Target, UPF0235 protein DRI91_05080 from an Aquificota bacterium: MVSWYREGNRGTIIKVKVIPRSSKPGVQGVEGEYLKVRLKSPPVEGKANRELVEVLAKVLGVSKGQVEIIRGVKGRVKEVMLSGVRPEELEDLA

Starting binder, a 122-residue nanobody: QVQLVESGGGLVQAGGSLRLSCAASGLTFSDYVMGWFRQAPGKEREFVAAITMLDKTRYADSVKGRFTISRDNSKNTQYLQMNSLKPEDTAVYYCAAKRGVLRLELFDYAYWGQGTQVTVSS

This is the structural model for those sequences.
């Protein structure tokens, strides 16, 4: 059973752990139950969340409208809905 | 202006090996998925291999175990090592690049090279 993503009602939900204040933003890889994502922003709700959406959309090749933080708006651990993405499409991301 | 330039194609006997290179300019490899596609005469272009910016690889079933894709980000170059070549591998091989890591086998790559001919004789 893959622990870092699960099927959701309109796409796939991924579990994300944010690494803030990074000089090199981007997806780091899967560690444990989380996709680790480096952000330039400090871990404050508004800026970091907007950057997370942008980084994920870019790396996955989907539009920003397909990427929605659904839990963990505050804090480093978040759940993100990827609309229109099937769980099997994520098998090779890690 | 993005440019992808393939090299290393040629004529080789069955069972032989070739190494293709694709050098890029106008983009940074660490931001892109790099792929290889091929087109034999009279056939549609088909997926061969891809490597993501996280170094995850995907291969077409027909080449698994024989071909290896790799990348050298410091040289903005990707490589396709082709071993145990068969006449069925004869095709023009194209380098391609896209940003997203999903659906690596689709033809939605943003940039394409001009192609390099690989001919495998019996």
């Amino acid at each position: 059973m893959v622990s870092w993503y699960r099927e959701g009602n309109r796409g796939t939900i991924i579990k994300v752990k944010v690494i803030p204040r990074s000089s090199k933003p981007g997806v780091q890889g899967v560690e444990g139950e989380y996709l680790k994502v480096r952000l330039k922003s400090p871990p404050v709700e508004g800026k970091a969340n907007r950057e997370l959406v942008e980084v994920l959309a870019k790396v996955l090749g989907v539009s920003k409208g397909q990427v929605e933080i659904i839990r963990g708006v505050k804090g480093r651990v978040k759940e993100v809905m990827l609309s229109g993405v099937r769980p099997e499409e994520l098998e090779d991301l890690a | 202006q993005v440019q992808l330039v393939e090299s290393g194609g040629g004529l080789v006997q069955a069972g032989g090996s070739l190494r293709l290179s694709c050098a890029a300019s106008g983009l940074t490899f660490s931001d892109y998925v790099m792929g290889w596609f091929r087109q034999a005469p009279g056939k549609e272009r088909e997926f061969v291999a891809a490597i993501t910016m996280l170094d995850k690889t995907r291969y077409a079933d027909s080449v698994k175990g024989r071909f290896t894709i790799s990348r050298d980000n410091s040289k903005n170059t990707q490589y396709l090592q082709m071993n145990s070549l068969k006449p069925e591998d004869t095709a023009v091989y194209y380098c391609a690049a896209k940003r997203g890591v999903l659906r690596l086998e689709l033809f939605d790559y943003a940039y394409w090279g001009q192609g390099t001919q690989v001919t495998v004789s019996s």

The site comprised the target's S23–P25 loop, V27–G29 strand, helix end at K58–G61 and C-terminal stretch from R86 to A94. The nanobody initially met it through CDR2 and CDR3. Numbering is sequential along each chain rather than by an antibody scheme. No laboratory measurements were made, so every structure and outcome below is a computed prediction.

## Round 1

T28I+M53F+K56R changed two binder residues without steady contacts, T28 (CDR1) and M53 (CDR2), along with K56 (CDR2), which lay against target D92 and A94. The modelled complex appeared as stable as the starting design, which remained the baseline. F53 reached target V59, while R56 added target L93 and a hydrogen bond to the A94 backbone, with no evident net benefit.

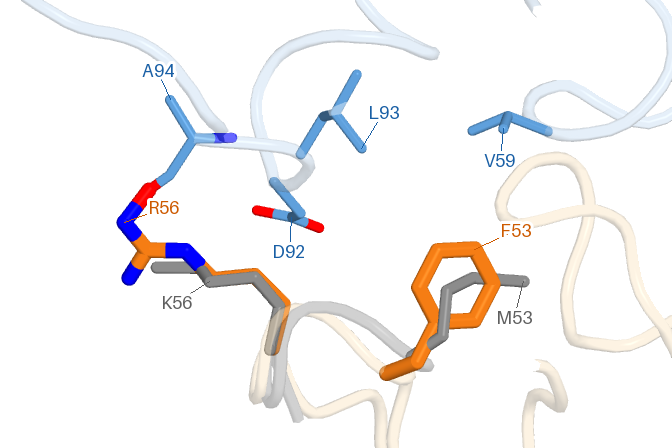
K56R and M53F near target V59 and D92–A94, with old side chains gray, new ones orange and target residues blue. These views use one predicted model apiece and draw its polar contacts as dashes; some don't hold up in repeat predictions, and the text doesn't count them.

## Round 2

L54K replaced the CDR2 leucine that rested on target V27. Its predicted effect was to reduce binding sharply, and it was discarded. No reliable pose emerged, perhaps because a charge is costly to bury against valine.

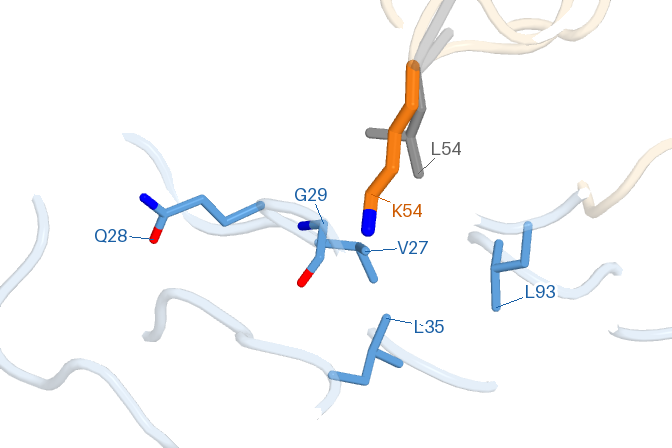
L54K overlaid on the earlier design's pose, near target V27–G29 and L93.

## Round 3

R99W+L102F+R103S altered CDR3. R99 had lain against the like-charged target K58, L102 against target L60, V85 and E89, and R103 had formed a salt bridge with E89. The variant was predicted to bind far less tightly than the baseline and was dropped. Its placement was uncertain; the added bulk or the missing salt bridge could have been responsible.

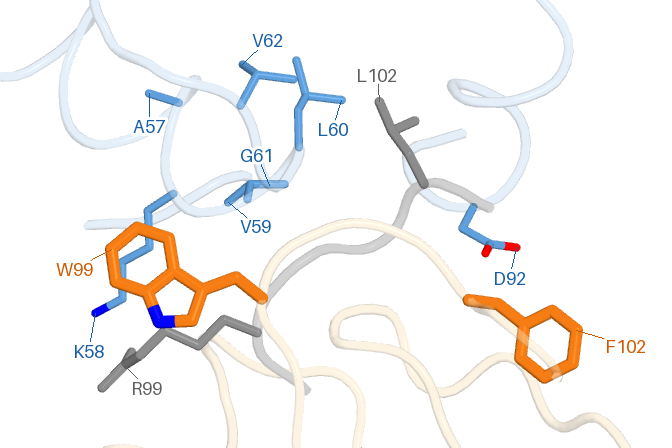
R99W and L102F near target A57–V62 and D92.

## Round 4

G100T+D108P changed CDR3 at G100, which grazed target K58–G61, and D108, which had no steady contact. Predicted binding was impaired, and the baseline stood. With no dependable pose, the contacts offered no explanation.

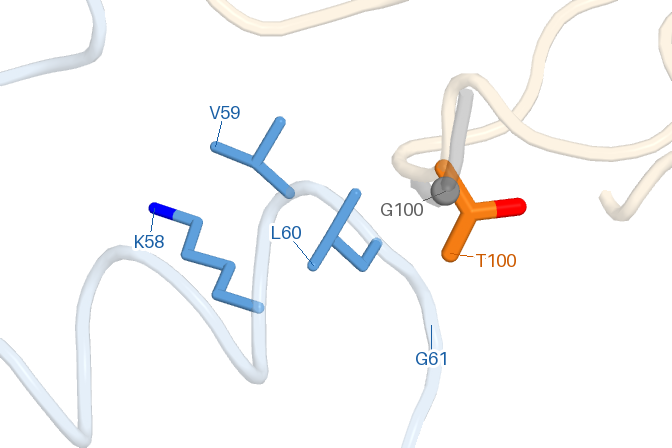
G100T beside target K58–G61.

## Round 5

Y32R+K56S+R103S replaced the non-contacting Y32 in CDR1, K56 against target D92 and A94, and R103, the partner of target E89. The mutations appeared to compromise modelled binding severely and were rejected. The pose was unresolved, but removing two positive side chains from an acidic stretch was a plausible cause.

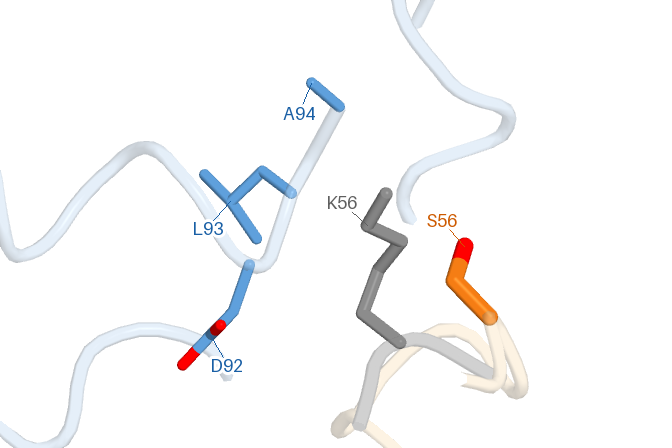
K56S near target D92–A94.

## Round 6

L54D again replaced the leucine on target V27. The computed complex appeared much less stable than the baseline, which was kept. No pose could be trusted. Since both charge signs had fared badly, this largely nonpolar patch probably disfavored charge itself.

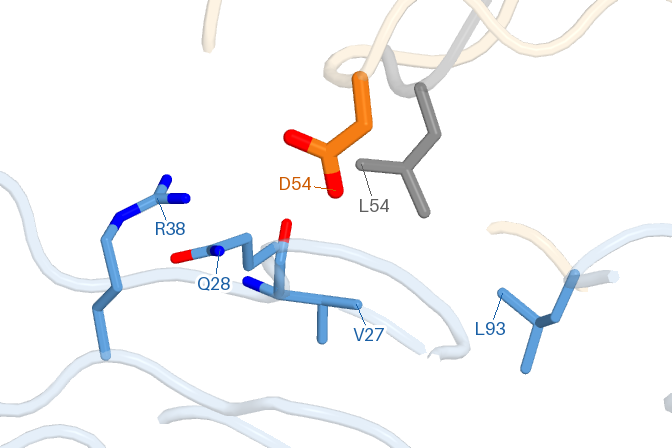
L54D near target V27, Q28, R38 and L93.

## Round 7

K56W+R99W substituted tryptophan for the residues touching target D92 and A94 (K56) and target K58 (R99). The pair reduced predicted binding and was set aside. The variant could not be placed reliably, and either large ring may have been hard to accommodate.

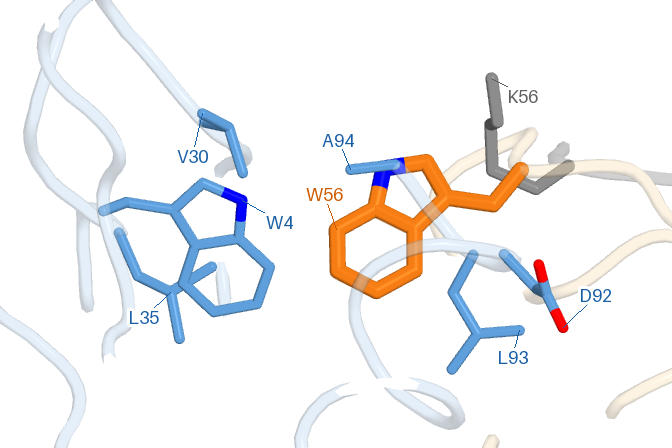
K56W near target W4, V30, L35 and D92–A94.

## Round 8

S30Y+D31Q+G100T changed two CDR1 residues without steady contacts and the glycine skimming target K58–G61. The variant was predicted to bind more tightly and became the baseline.

Y30 lay against target K24, Y30 and Q31 both hydrogen-bonded to the target P25 backbone, and T100 met target G61. Binder L54 gained target Q28, while K56, V101 and L102 lost target A94, L60 and V85, respectively. The longer CDR1 side chains may have supplied an extra anchor, although no mutation was tested alone.

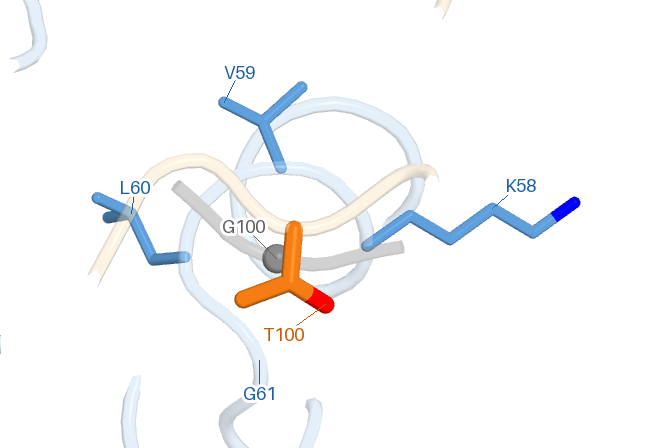
G100T next to target K58–G61.

## Round 9

L102R+D108P+A110G altered CDR3, where L102 touched target L60 and E89 and the other two had no steady contacts. Predicted binding was greatly improved, and all three were carried forward.

R102 lay against target G61 and hydrogen-bonded to its backbone, while T100 gained bonds to the target V59 and G61 backbones. Helix ends expose backbone groups that suit such polar partners. P108 and G110 made no steady contacts but may have reshaped the loop. D108P and G100T, unfavorable together in round 4, were now both in the baseline, suggesting a dependence on context.

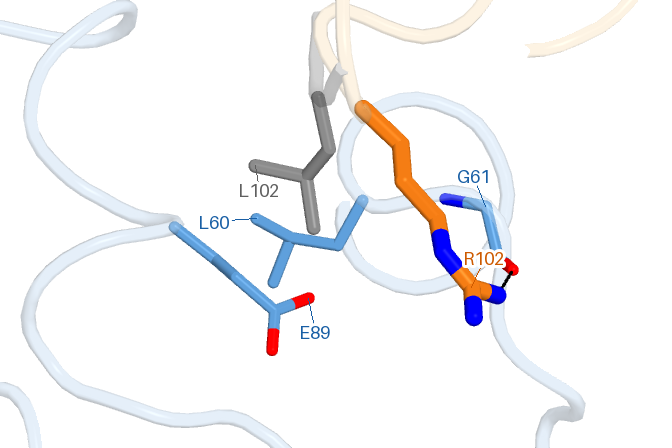
L102R near target L60, G61 and E89.

## Round 10

Q31Y+K56H+R102Y replaced three residues bonded to the target backbone: Q31 at P25, K56 at E91 and R102 at G61. K56 also touched target D92. The combination appeared to compromise modelled binding heavily and was discarded. No firm pose resulted; rigid rings may have been unable to reproduce bonds made by flexible side chains.

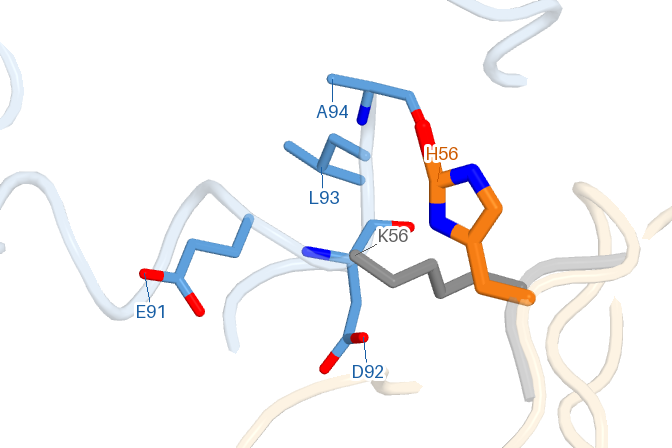
K56H near target E91–A94.

## Round 11

Y30G+R99A+L104T shortened the residues contacting target K24 and P25 (Y30), K58 (R99) and D92 (L104, in CDR3). The computed complex appeared far less stable, leaving the baseline unchanged.

G30 had no steady contact, and A99 only brushed target K58 and V59. T100 now lay against target V59 and L60, but both T100 and R102 lost their hydrogen bonds to the target backbone. These losses apparently outweighed a new T104 bond to target D92 and a salt bridge from binder R58 to target E91.

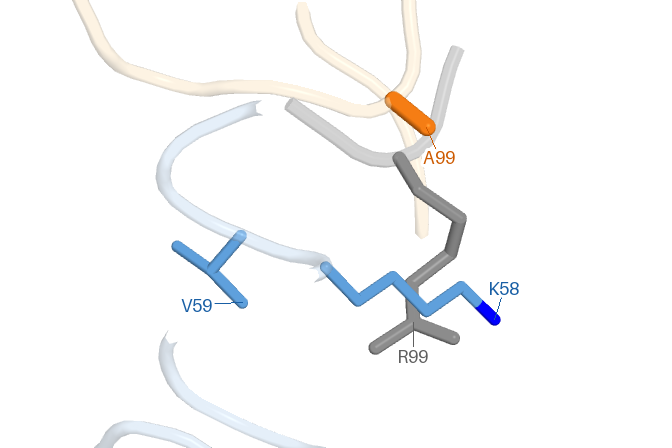
R99A beside target K58 and V59.

## Round 12

T100G reverted the threonine bonded to the target V59 and G61 backbones. It strongly reduced predicted binding, so T100 was retained.

G100 barely reached target K58 and V59. R102 exchanged its target G61 contacts for a bond to the L60 backbone, and V101 lost target D92. This single mutation isolated the importance of T100, which probably both bonded to the helix end and positioned its neighbors.

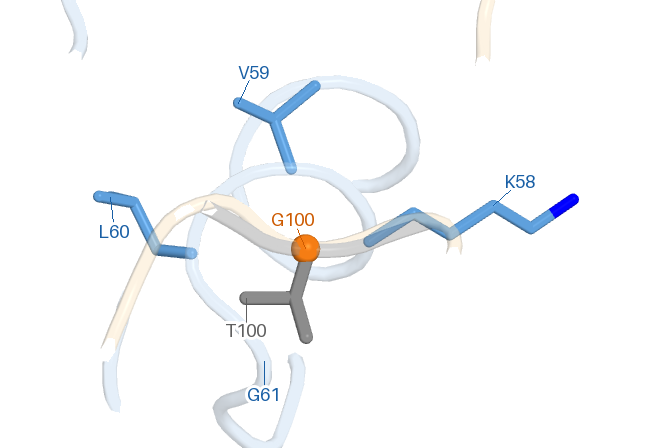
T100G beside target K58–G61.

## Round 13

L54T+L106E changed L54, by then touching target V27–G29 and L93, and the non-contacting L106 in CDR3. The variant was predicted to bind more tightly and replaced the baseline.

T54 kept target V27, G29 and L93 and hydrogen-bonded to the L93 backbone. Binder T52 settled against target D92 and bonded to its backbone, while E106 made no steady contact. Unlike lysine or aspartate, threonine offered a hydrogen bond without a charge, which may have suited this patch, though a contribution from L106E could not be excluded.

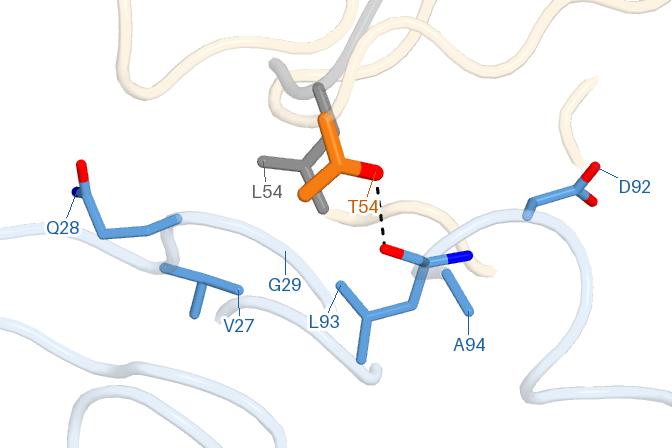
L54T near target V27–G29 and D92–A94.

## Round 14

R99P replaced the arginine lying close to the positively charged target K58. Predicted binding was improved, and the mutation was adopted.

P99 kept the K58 contact, V101 gained target E89, and R103 formed a backbone hydrogen bond with E89. Relief of charge repulsion probably helped. Tryptophan and alanine had also removed the charge, but only in unfavorable combinations, so any further benefit from proline's rigidity remained uncertain.

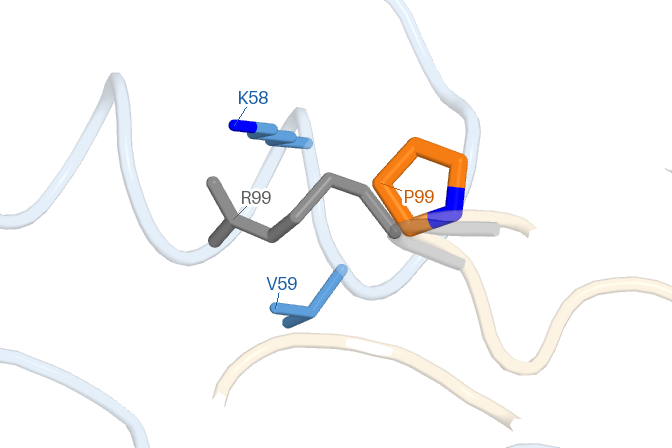
R99P beside target K58 and V59.

## Round 15

Y30G+T52A+V101K affected all three CDRs. Y30 had contacted target K24 and P25, and T52 target D92. V101 had paired backbone to backbone with target V59 and nestled against E89, D92 and L93. The mutations appeared to compromise modelled binding severely and were rejected. The pose was indeterminate; two anchors were probably lost, and lysine may have fitted poorly into valine's space.

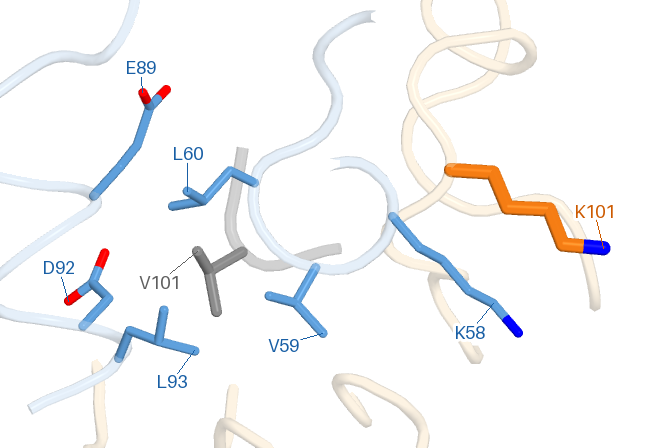
V101K overlaid on the earlier design's pose, near target K58–L60, E89, D92 and L93.

## Round 16

Y30S+K56W+R102H replaced the contacts with target K24 and P25 (Y30), D92 and A94 (K56), and G61 (R102). The computed complex appeared much less stable, and the baseline was kept. There was no reliable pose to apportion the loss, though serine and histidine may have been too short to reach the target backbone.

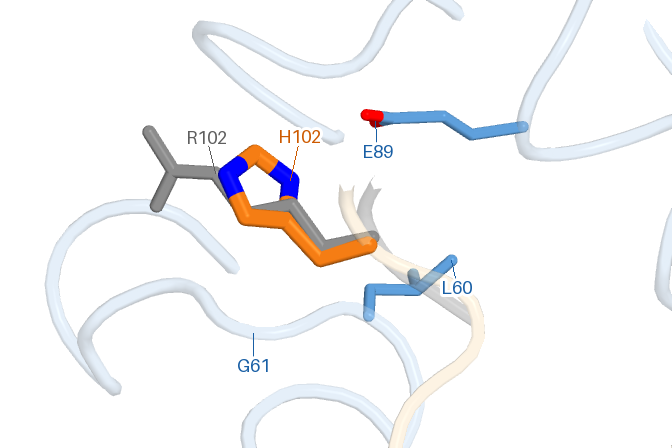
R102H near target L60, G61 and E89.

## Round 17

R58Y+V101R+R102L changed CDR2's R58, salt-bridged to target D92, V101 against target V59, E89, D92 and L93, and R102, bonded to target G61. The set sharply reduced predicted binding and was dropped. No credible pose remained, plausibly because two polar contacts were removed while a long, charged side chain crowded position 101.

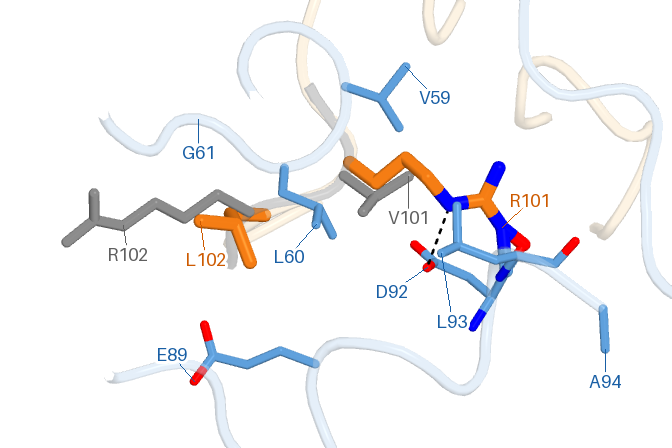
V101R and R102L near target V59–G61, E89 and D92–A94.

## Final design

The best design was the round 14 baseline, carrying S30Y+D31Q+L54T+R99P+G100T+L102R+L106E+D108P+A110G. It had a confidently modelled interface and was predicted to bind far better than the starting design.

Final sequence: QVQLVESGGGLVQAGGSLRLSCAASGLTFYQYVMGWFRQAPGKEREFVAAITMTDKTRYADSVKGRFTISRDNSKNTQYLQMNSLKPEDTAVYYCAAKPTVRRLEEFPYGYWGQGTQVTVSS

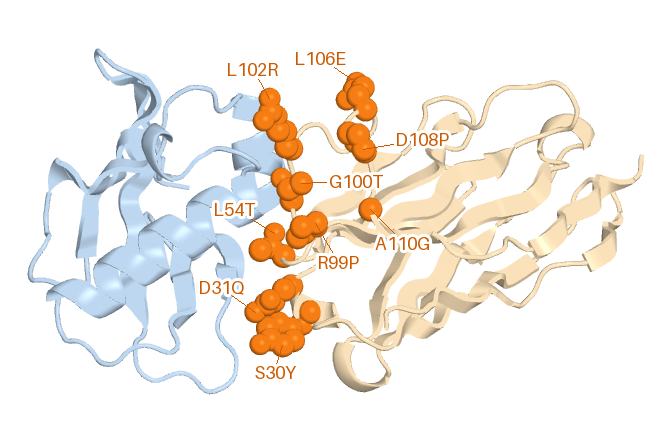
The final complex, with the target pale blue, the binder pale orange and side chains that differ from the start as orange spheres.

## What the target favored

The predictions favored hydrogen bonds to exposed target backbone in three places. At the target's K58–G61 helix end, CDR3 did best with proline at 99, threonine at 100, a compact valine at 101 and a long hydrogen-bond donor, arginine, at 102. At target K24 and P25, CDR1 did best with Y30 and Q31, both long enough to reach the loop. At target D92–A94, CDR2 did best with small, uncharged threonines at 52 and 54, the latter also covering target V27–G29. Binder K56, R58 and R103 complemented the acidic stretch around target E89 and D92, while M53 and L104 added nonpolar packing.

The clearest evidence, from single mutations, argued against a charge at binder position 54, glycine at 100 and the original arginine at 99 beside target K58. Combined mutations suggested, less certainly, avoiding a small residue at 30, rings at 56 or 102, long positive side chains at 101 and serine in place of R103.